A tyrosine near the amino terminus marks one end of a helical site on the target, ATP synthase subunit delta from Bacillota. Valine and leucine side chains continue the surface from there, with polar and charged residues along its edges. The binder is a 77-residue miniprotein.

The target sequence is MTYGQVLFELGIKKESLQKAQDMLHENEELLSALENPTITKKEKENVVEKLFPDDIKSFLKVVCDNDDIACFDEAVEYYDELKRKTDKIIKAEFDYVTMPKDEQLERIKQYLMKQYQADKVELTLKEEKDLIGGFVLKVGDHVYDNSLSGKMRKLQQKLTWR

The starting binder is PSPDDKRASLLVMRVKIEDAAEEFLAFAPFLSPAERRRQAAEIRRGVERFRRFAGTDAPEMLERLERVLRRVEAAAQ

Backbone model:
Amino acid sequence: MTYGQVLFELGIKKESLQKAQDMLHENEELLSALENPTITKKEKENVVEKLFPDDIKSFLKVVCDNDDIACFDEAVEYYDELKRKTDKIIKAEFDYVTMPKDEQLERIKQYLMKQYQADKVELTLKEEKDLIGGFVLKVGDHVYDNSLSGKMRKLQQKLTWR
Amino acid sequence: PSPDDKRASLLVMRVKIEDAAEEFLAFAPFLSPAERRRQAAEIRRGVERFRRFAGTDAPEMLERLERVLRRVEAAAQ
């Protein structure tokens, strides 16, 4: 999809895409004007220059010059697809007894980004008193158990197997 | 036209030419030799229009287009 690829490579902010979509969806007269072939390209460019976020103006002017504004929603959909593929996002759960400080959470995120070669971590925090102390970090099927309850269980297991 | 307007135009042109080139490369084995040459010539003209419009702007885009054009022309032989 040409326009979606262009939006992505221009680095247009998602907020600007949403704002532009909202304006076109909520204002039938604006959309009709930008679609109308009897309105000159210069007039359409002037409207875009006055009404839309700065970072998307040049893109929208080119789209209007090509009479392709009707493709904009589809272009945003393709942009979202590319963004998801490019953003290496991992999801993780952090179970704790004592609420971690922001610096501690940031170190955990940096560790996970390095370990999984990810650009962003969506970290869910969960208080879990049964840990007794420490923490458990869950990433997909992988469990990093650094809890006191887990260490006690491992010690008990060793004693049982003697 | 602002530098940002020119950049957006160049990017749209680049992506359109690359899309046409990749489509040609996928379907070239099913085209007659004459039709392959005709479509390769159209792609070449697109790259030439890009070069003239860009001037000295966006040399990385032009280099990229010239690489895909070489593939197109090889497939059209």
């Amino acid at each position: 999809m040409t326009y979606g690829q262009v939006l992505f490579e221009l680095g247009i902010k998602k907020e600007s895409l949403q704002k532009a979509q909202d304006m076109l969806h909520e204002n039938e007269e604006l959309l009709s004007a930008l679609e109308n072939p009897t309105i000159t390209k210069k007039e359409k460019e002037n409207v875009v220059e006055k009404l839309f976020p700065d970072d998307i103006k040049s893109f929208l002017k080119v789209v209007c010059d090509n009479d392709d504004i009707a493709c904009f929603d589809e272009a945003v959909e393709y942009y979202d697809e590319l963004k998801r593929k490019t953003d290496k996002i991992i999801k993780a759960e952090f179970d704790y007894v004592t609420m971690p400080k922001d610096e501690q959470l940031e170190r955990i995120k940096q560790y996970l980004m390095k370990q999984y070669q990810a650009d962003k971590v969506e970290l869910t925090l969960k208080e879990e008193k049964d840990l007794i102390g420490g923490f458990v970090l869950k990433v997909g099927d992988h469990v990093y158990d650094n809890s006191l309850s887990g260490k006690m269980r491992k010690l008990q297991q060793k004693l049982t197997w003697r | 036209p602002s530098p940002d307007d020119k950049r957006a135009s160049l990017l749209v042109m680049r992506v359109k030419i690359e899309d046409a080139a990749e489509e040609f490369l996928a379907f070239a084995p099913f085209l007659s030799p004459a039709e392959r040459r005709r479509q390769a010539a159209e792609i070449r003209r697109g790259v030439e229009r890009f070069r003239r419009f860009a001037g000295t702007d966006a040399p990385e885009m032009l280099e990229r287009l010239e690489r895909v054009l070489r593939r197109v022309e090889a497939a059209a032989q």

All structures here are models, and every shift in binding comes from calculation, not experiment. The binder initially meets the target through its first helix. Its A8, L11, V12 and V15 lie along a stretch of target that includes Y3, V6, L10, S58 and V62, and its K16 rests against target T2. Binder D5, R14 and D19 make polar links to the target's S58 and K61, E9, and T2, respectively. Each variant is built on the current lead and compared with it, and replacements always refer to the binder.

The variant combining S2E and V12S is predicted to bind far worse and is dropped. In the lead, binder S2 sits in a loop and only grazes target S58, whereas V12 nestles against target Y3, V6 and V62. The variant has no reliable pose. Placing a small hydroxyl side chain on that hydrophobic patch is the likelier cause, although the replacements are not separated.

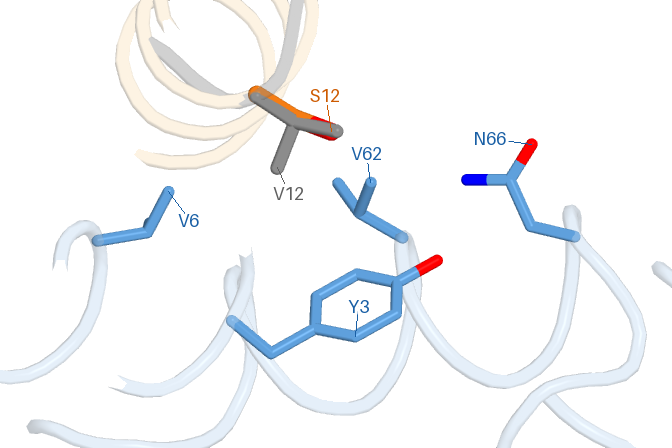
V12S laid onto the earlier design's pose near target Y3, V6 and V62, with the old side chain gray, the new one orange and target residues blue. Throughout, dashed lines are the polar contacts of just the one model drawn; the description keeps to bonds found in a majority of the models.

With A8V, computed binding goes up. The alanine on the first helix touches only target S58, while valine also reaches L10 and V62. Its extra methyl groups seem to fill hydrophobic space well enough to outweigh some losses: binder D5's backbone hydrogen bond to target S58, V12's contact with target V62, and D19's hydrogen bond to target T2. This variant becomes the current lead.

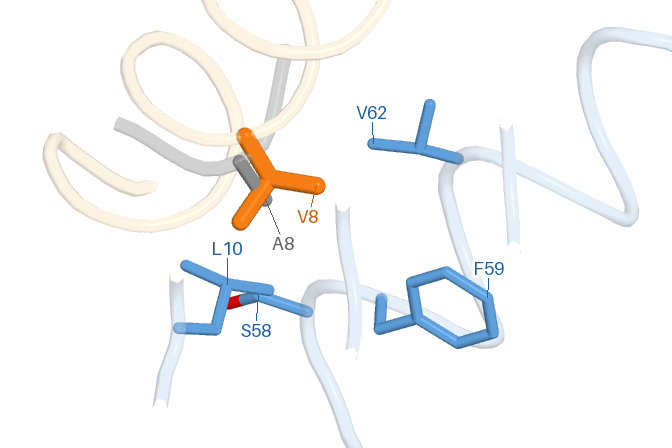
A8V beside target L10, S58, F59 and V62.

D5N together with V8F brings a large predicted loss, and the lead stands. No dependable pose emerges. Asparagine cannot keep the salt bridge that binder D5 makes with target K61, and a phenyl ring may be too bulky for the space valine occupies among target L10, S58 and V62. Either could be responsible.

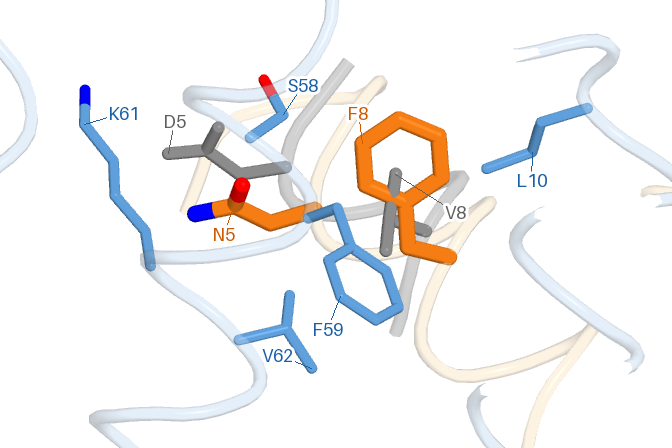
V8F and D5N near target L10, S58, K61 and V62.

When D5N is paired with R14E, computed binding again falls steeply. The model cannot place this variant with confidence, and it is discarded. Besides neutralizing binder position 5, it turns the arginine that pairs with target E9 into an acid. Both starting salt bridges are thus removed and a repulsion may be added, but their shares of the loss are unknown.

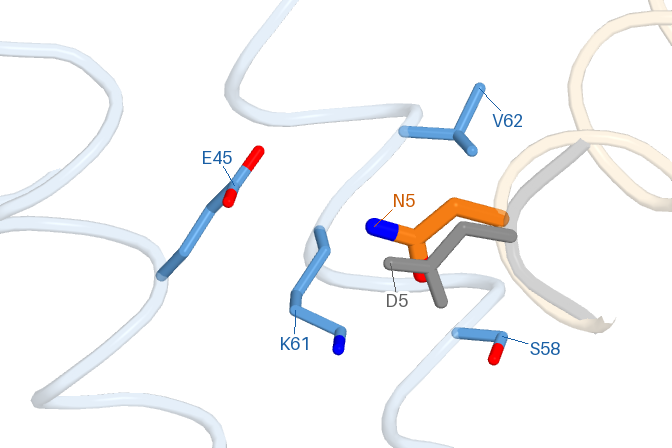
D5N laid onto the earlier design's pose, near target E45, S58, K61 and V62.

The variant carrying D5Q and R7H is predicted to bind better and takes over as lead. The longer, neutral glutamine gives up aspartate's hydrogen bond to target S58 and salt bridge to K61. Instead it hydrogen-bonds to target E45 and lies along S58, K61 and V62. Binder V8 now also meets target F59, while L11 loses touch with target E9. Binder position 7 only brushes target L10 with either side chain, so the contacts point toward glutamine without proving it responsible.

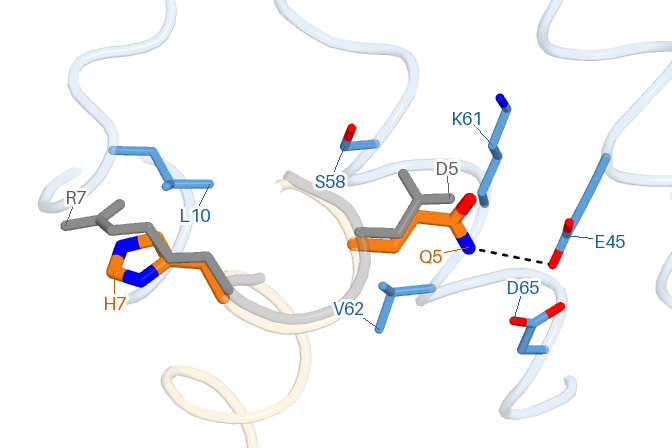
D5Q and R7H with target L10, E45, S58, K61 and V62.

K16R with V68A leaves computed binding about level. Like lysine, the arginine rests on target T2, but its guanidinium group adds a hydrogen bond to target Y3 and a salt bridge to target D68. Meanwhile binder V15 slips off target V6, and binder position 68, on the third helix, has no lasting target contact. The new bonds yield no net advantage here, and neither replacement is kept.

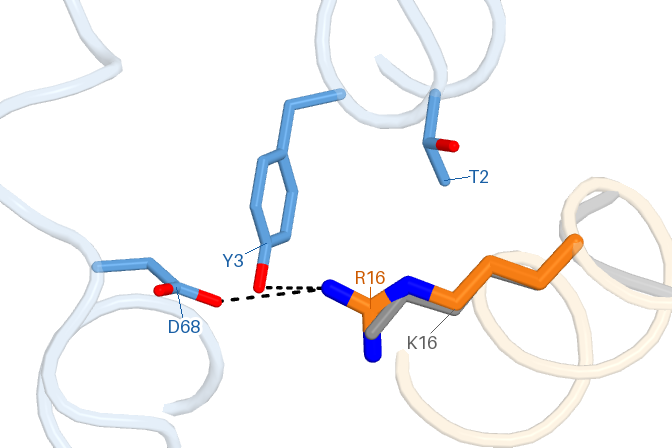
K16R near target T2, Y3 and D68.

For Q5G plus V8F, the predicted loss is large, leaving the lead in place. There is no trustworthy pose to inspect. Glycine removes the side chain that reaches target E45 and tends to destabilize a helix, while phenylalanine may crowd target L10, S58, F59 and V62. V8F is common to this variant and an earlier large loss, which casts suspicion on it without isolating it.

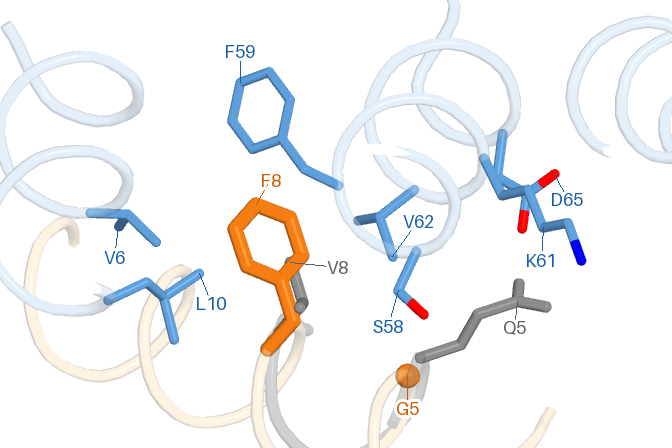
V8F and Q5G near target L10, S58, F59, K61 and V62.

Combining V12I with R14H sends computed binding sharply down, and the pair is set aside. Isoleucine keeps valine's contacts with target Y3 and V6. Histidine, shorter than arginine and mostly uncharged, loses the salt bridge to target E9 and finds no stable partner. That missing bridge is the visible explanation, though a poorer fit of isoleucine cannot be excluded.

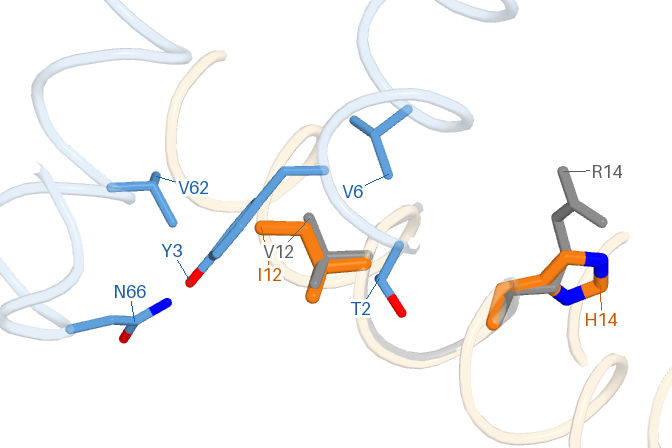
V12I and R14H, with the old binder laid onto the new pose and target T2, Y3, V6 and V62 drawn.

The D4Q and Q5Y variant is predicted to bind about as well as the lead, which is retained. Binder position 4 skims target S58 before and after. Tyrosine leaves target E45 and S58 but stays against K61 and V62, and it both contacts and hydrogen-bonds to target D65. This edge of the site apparently accepts a large side chain with a different polar partner.

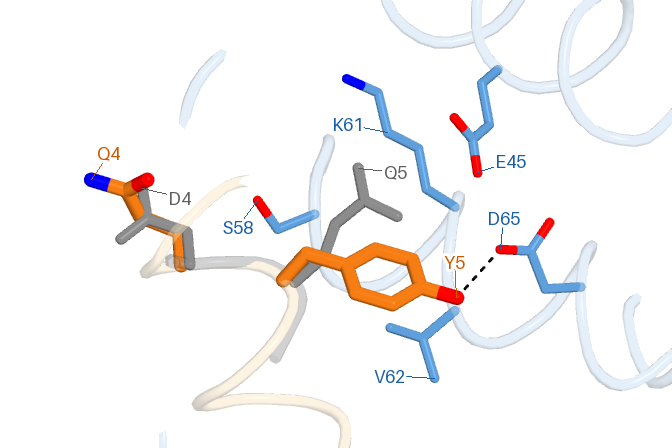
Q5Y and D4Q near target E45, S58, K61, V62 and D65.

K16R paired with F27S gives a predicted gain, and both enter the lead. Arginine again adds a hydrogen bond to target Y3 and a salt bridge to target D68 while staying against T2. Binder position 27, farther along the first helix, makes no persistent target contact as either residue. The arginine's bonds are an appealing explanation, but they brought no gain alongside V68A. F27S may help indirectly, or V68A may have masked a benefit.

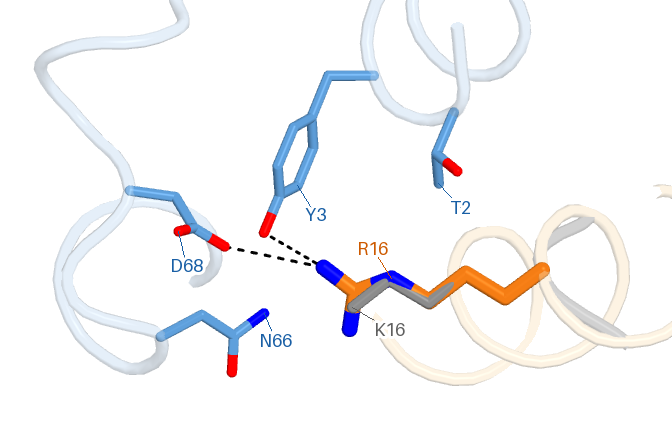
K16R with target T2, Y3, N66 and D68.

A74R makes no appreciable difference to computed binding and is not adopted. On the binder's third helix, neither the alanine nor the arginine holds any contact with the target, so the added charge has no partner there.

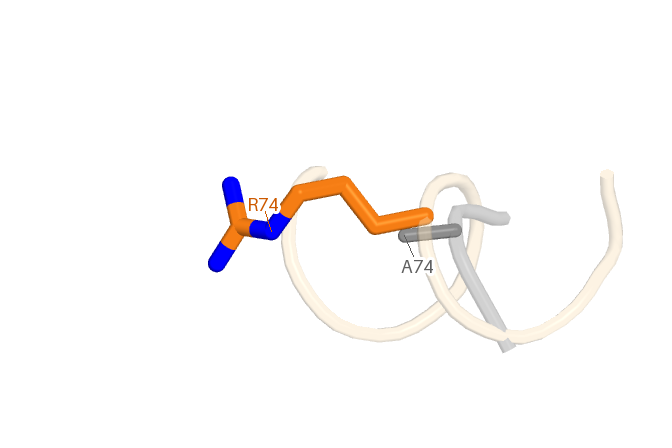
A74R, with no target residue close enough to be drawn.

With D4E and A26G, predicted binding holds steady and the lead is unchanged. The longer acid at binder position 4 still only grazes target S58. Position 26 is away from the interface, and any cost of glycine to the binder's helix does not show.

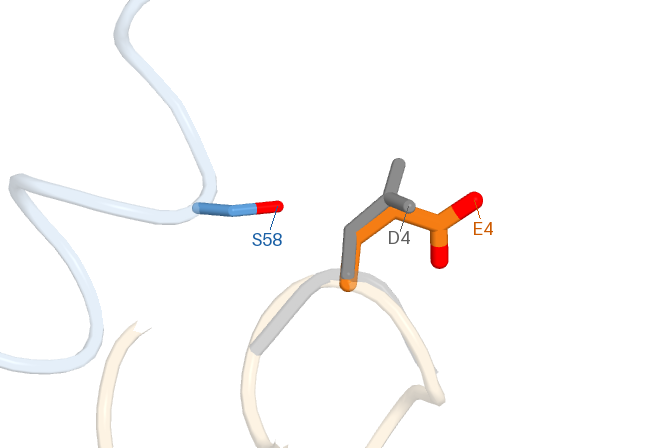
D4E near target S58.

P1M is likewise neutral in the prediction and is left out. The binder's first residue lies in a loop, where methionine engages the target no more than proline does.

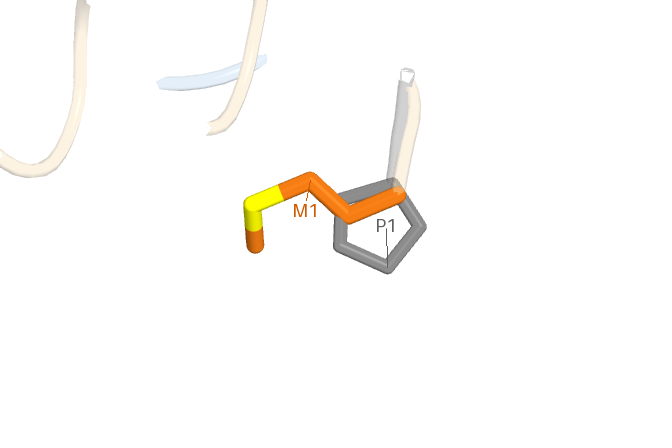
P1M, with no target residue near enough to show.

L11E is predicted to bind far worse, so leucine stays. On the binder's first helix, the leucine covers target V6 and L10. Glutamate retains V6, loses L10 and brings a negative charge close to target E9. Because this replacement is made alone, the loss belongs to position 11, probably through both reduced hydrophobic contact and repulsion.

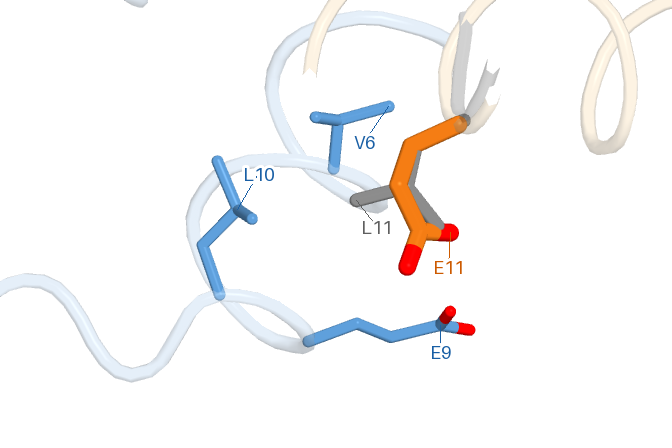
L11E beside target V6, E9 and L10.

Q5E produces neither a predicted gain nor a loss, and glutamine is kept. Glutamate lies along the same target residues, S58, K61 and V62, and forms a salt bridge with K61. It also gives up the hydrogen bond to target E45 and sits near the like charges of E45 and D65. Attraction and repulsion plausibly cancel.

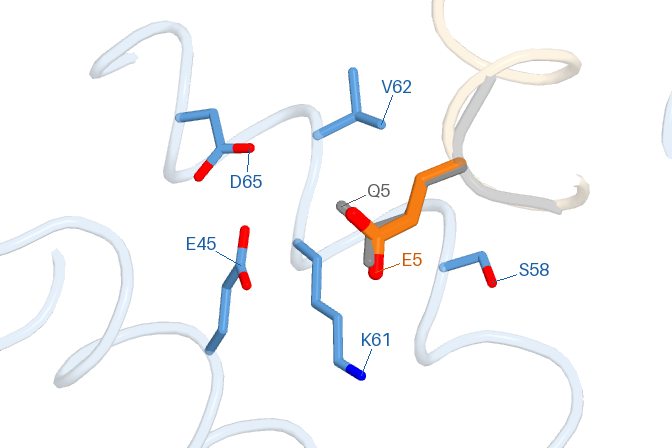
Q5E among target E45, S58, K61, V62 and D65.

Computed binding drops a long way with V15D and R16K, and neither is carried forward. Binder V15 lies against the target's T2 and Q5, whereas aspartate keeps only T2 and approaches the negative charge of target E9. Lysine forfeits arginine's bonds to target Y3 and D68. Binder D19 regains its hydrogen bond to target T2, evidently without compensating. Since earlier leads also had lysine, the aspartate is the stronger suspect, though both may contribute.

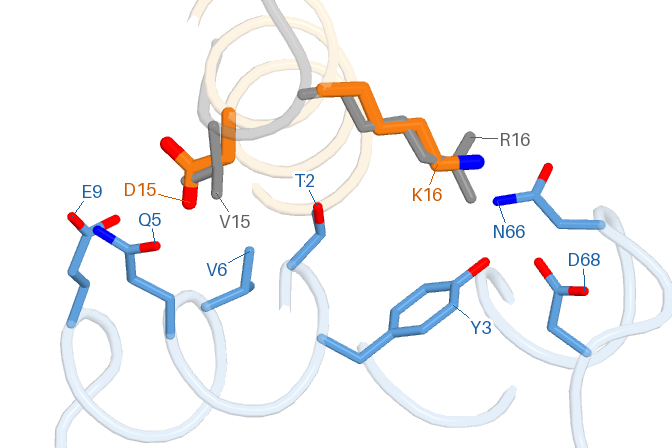
V15D and R16K near target T2, Y3, Q5, E9 and D68.

The E60D and M61Q variant shows essentially unchanged computed binding and does not displace the lead. Both positions belong to the binder's third helix, and neither the shorter acid nor the more polar glutamine gains a steady hold on the target.

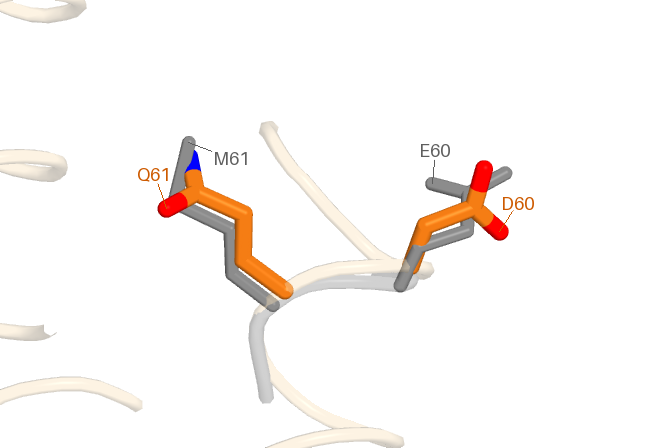
E60D and M61Q, with no target residue within drawing range.

Together, D4E and Q5E are predicted to bind much as the lead does, and they are not retained. Binder E4 hardly reaches target S58. Binder E5 again pairs with target K61 while lying near the acidic E45 and D65, repeating the apparent balance seen with Q5E alone.

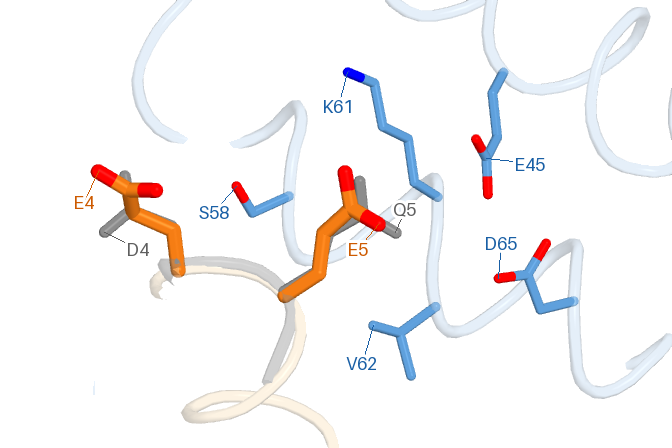
Q5E and D4E near target E45, S58, K61 and D65.

With V8S, computed binding goes down and the lead keeps its valine. That valine fits against target L10, S58, F59 and V62, whereas serine only skims these residues and V6. Binder Q5 gains a hydrogen bond to target D65 but lifts away from S58 and V62. A small polar side chain seems to leave this hydrophobic space underfilled, consistent with valine's advantage over alanine.

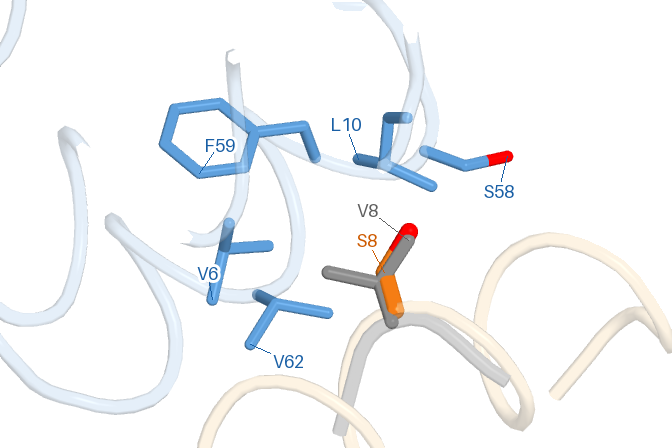
V8S near target V6, L10, S58, F59 and V62.

The best design overall carries D5Q, R7H, A8V, K16R and F27S. It is predicted to bind far better than the starting binder, and its interface is modelled with confidence.

Its sequence is PSPDQKHVSLLVMRVRIEDAAEEFLASAPFLSPAERRRQAAEIRRGVERFRRFAGTDAPEMLERLERVLRRVEAAAQ

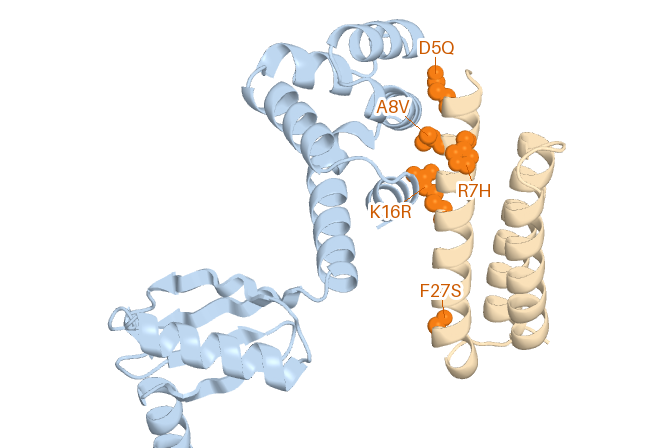
The final complex, with the target pale blue, the binder pale orange and the side chains that differ from the start shown as orange spheres.

The predictions favor a binder helix that presents a row of aliphatic side chains at positions 8, 11, 12 and 15. The clearest preferences are valine at 8, against target L10, S58, F59 and V62, and leucine at 11, over target V6 and L10. Valines at 12 and 15 extend the row toward the target's T2, Y3 and Q5, although their evidence comes from paired replacements.

Around this row, the models favor long polar side chains. Arginine at binder position 14 pairs with target E9, and arginine at 16 reaches target Y3 and D68, though neither contribution is isolated. Glutamine at binder position 5 bonds to target E45, with glutamate and tyrosine appearing about as suitable. The replacements tried at binder positions 1, 4, 26, 60, 61 and 74 make little predicted difference.

The predictions argue against small polar residues in the hydrophobic row and probably against a bulky ring at binder position 8. They also disfavor acids near target E9, as every variant with one at binder position 11, 14 or 15 shows a large predicted loss.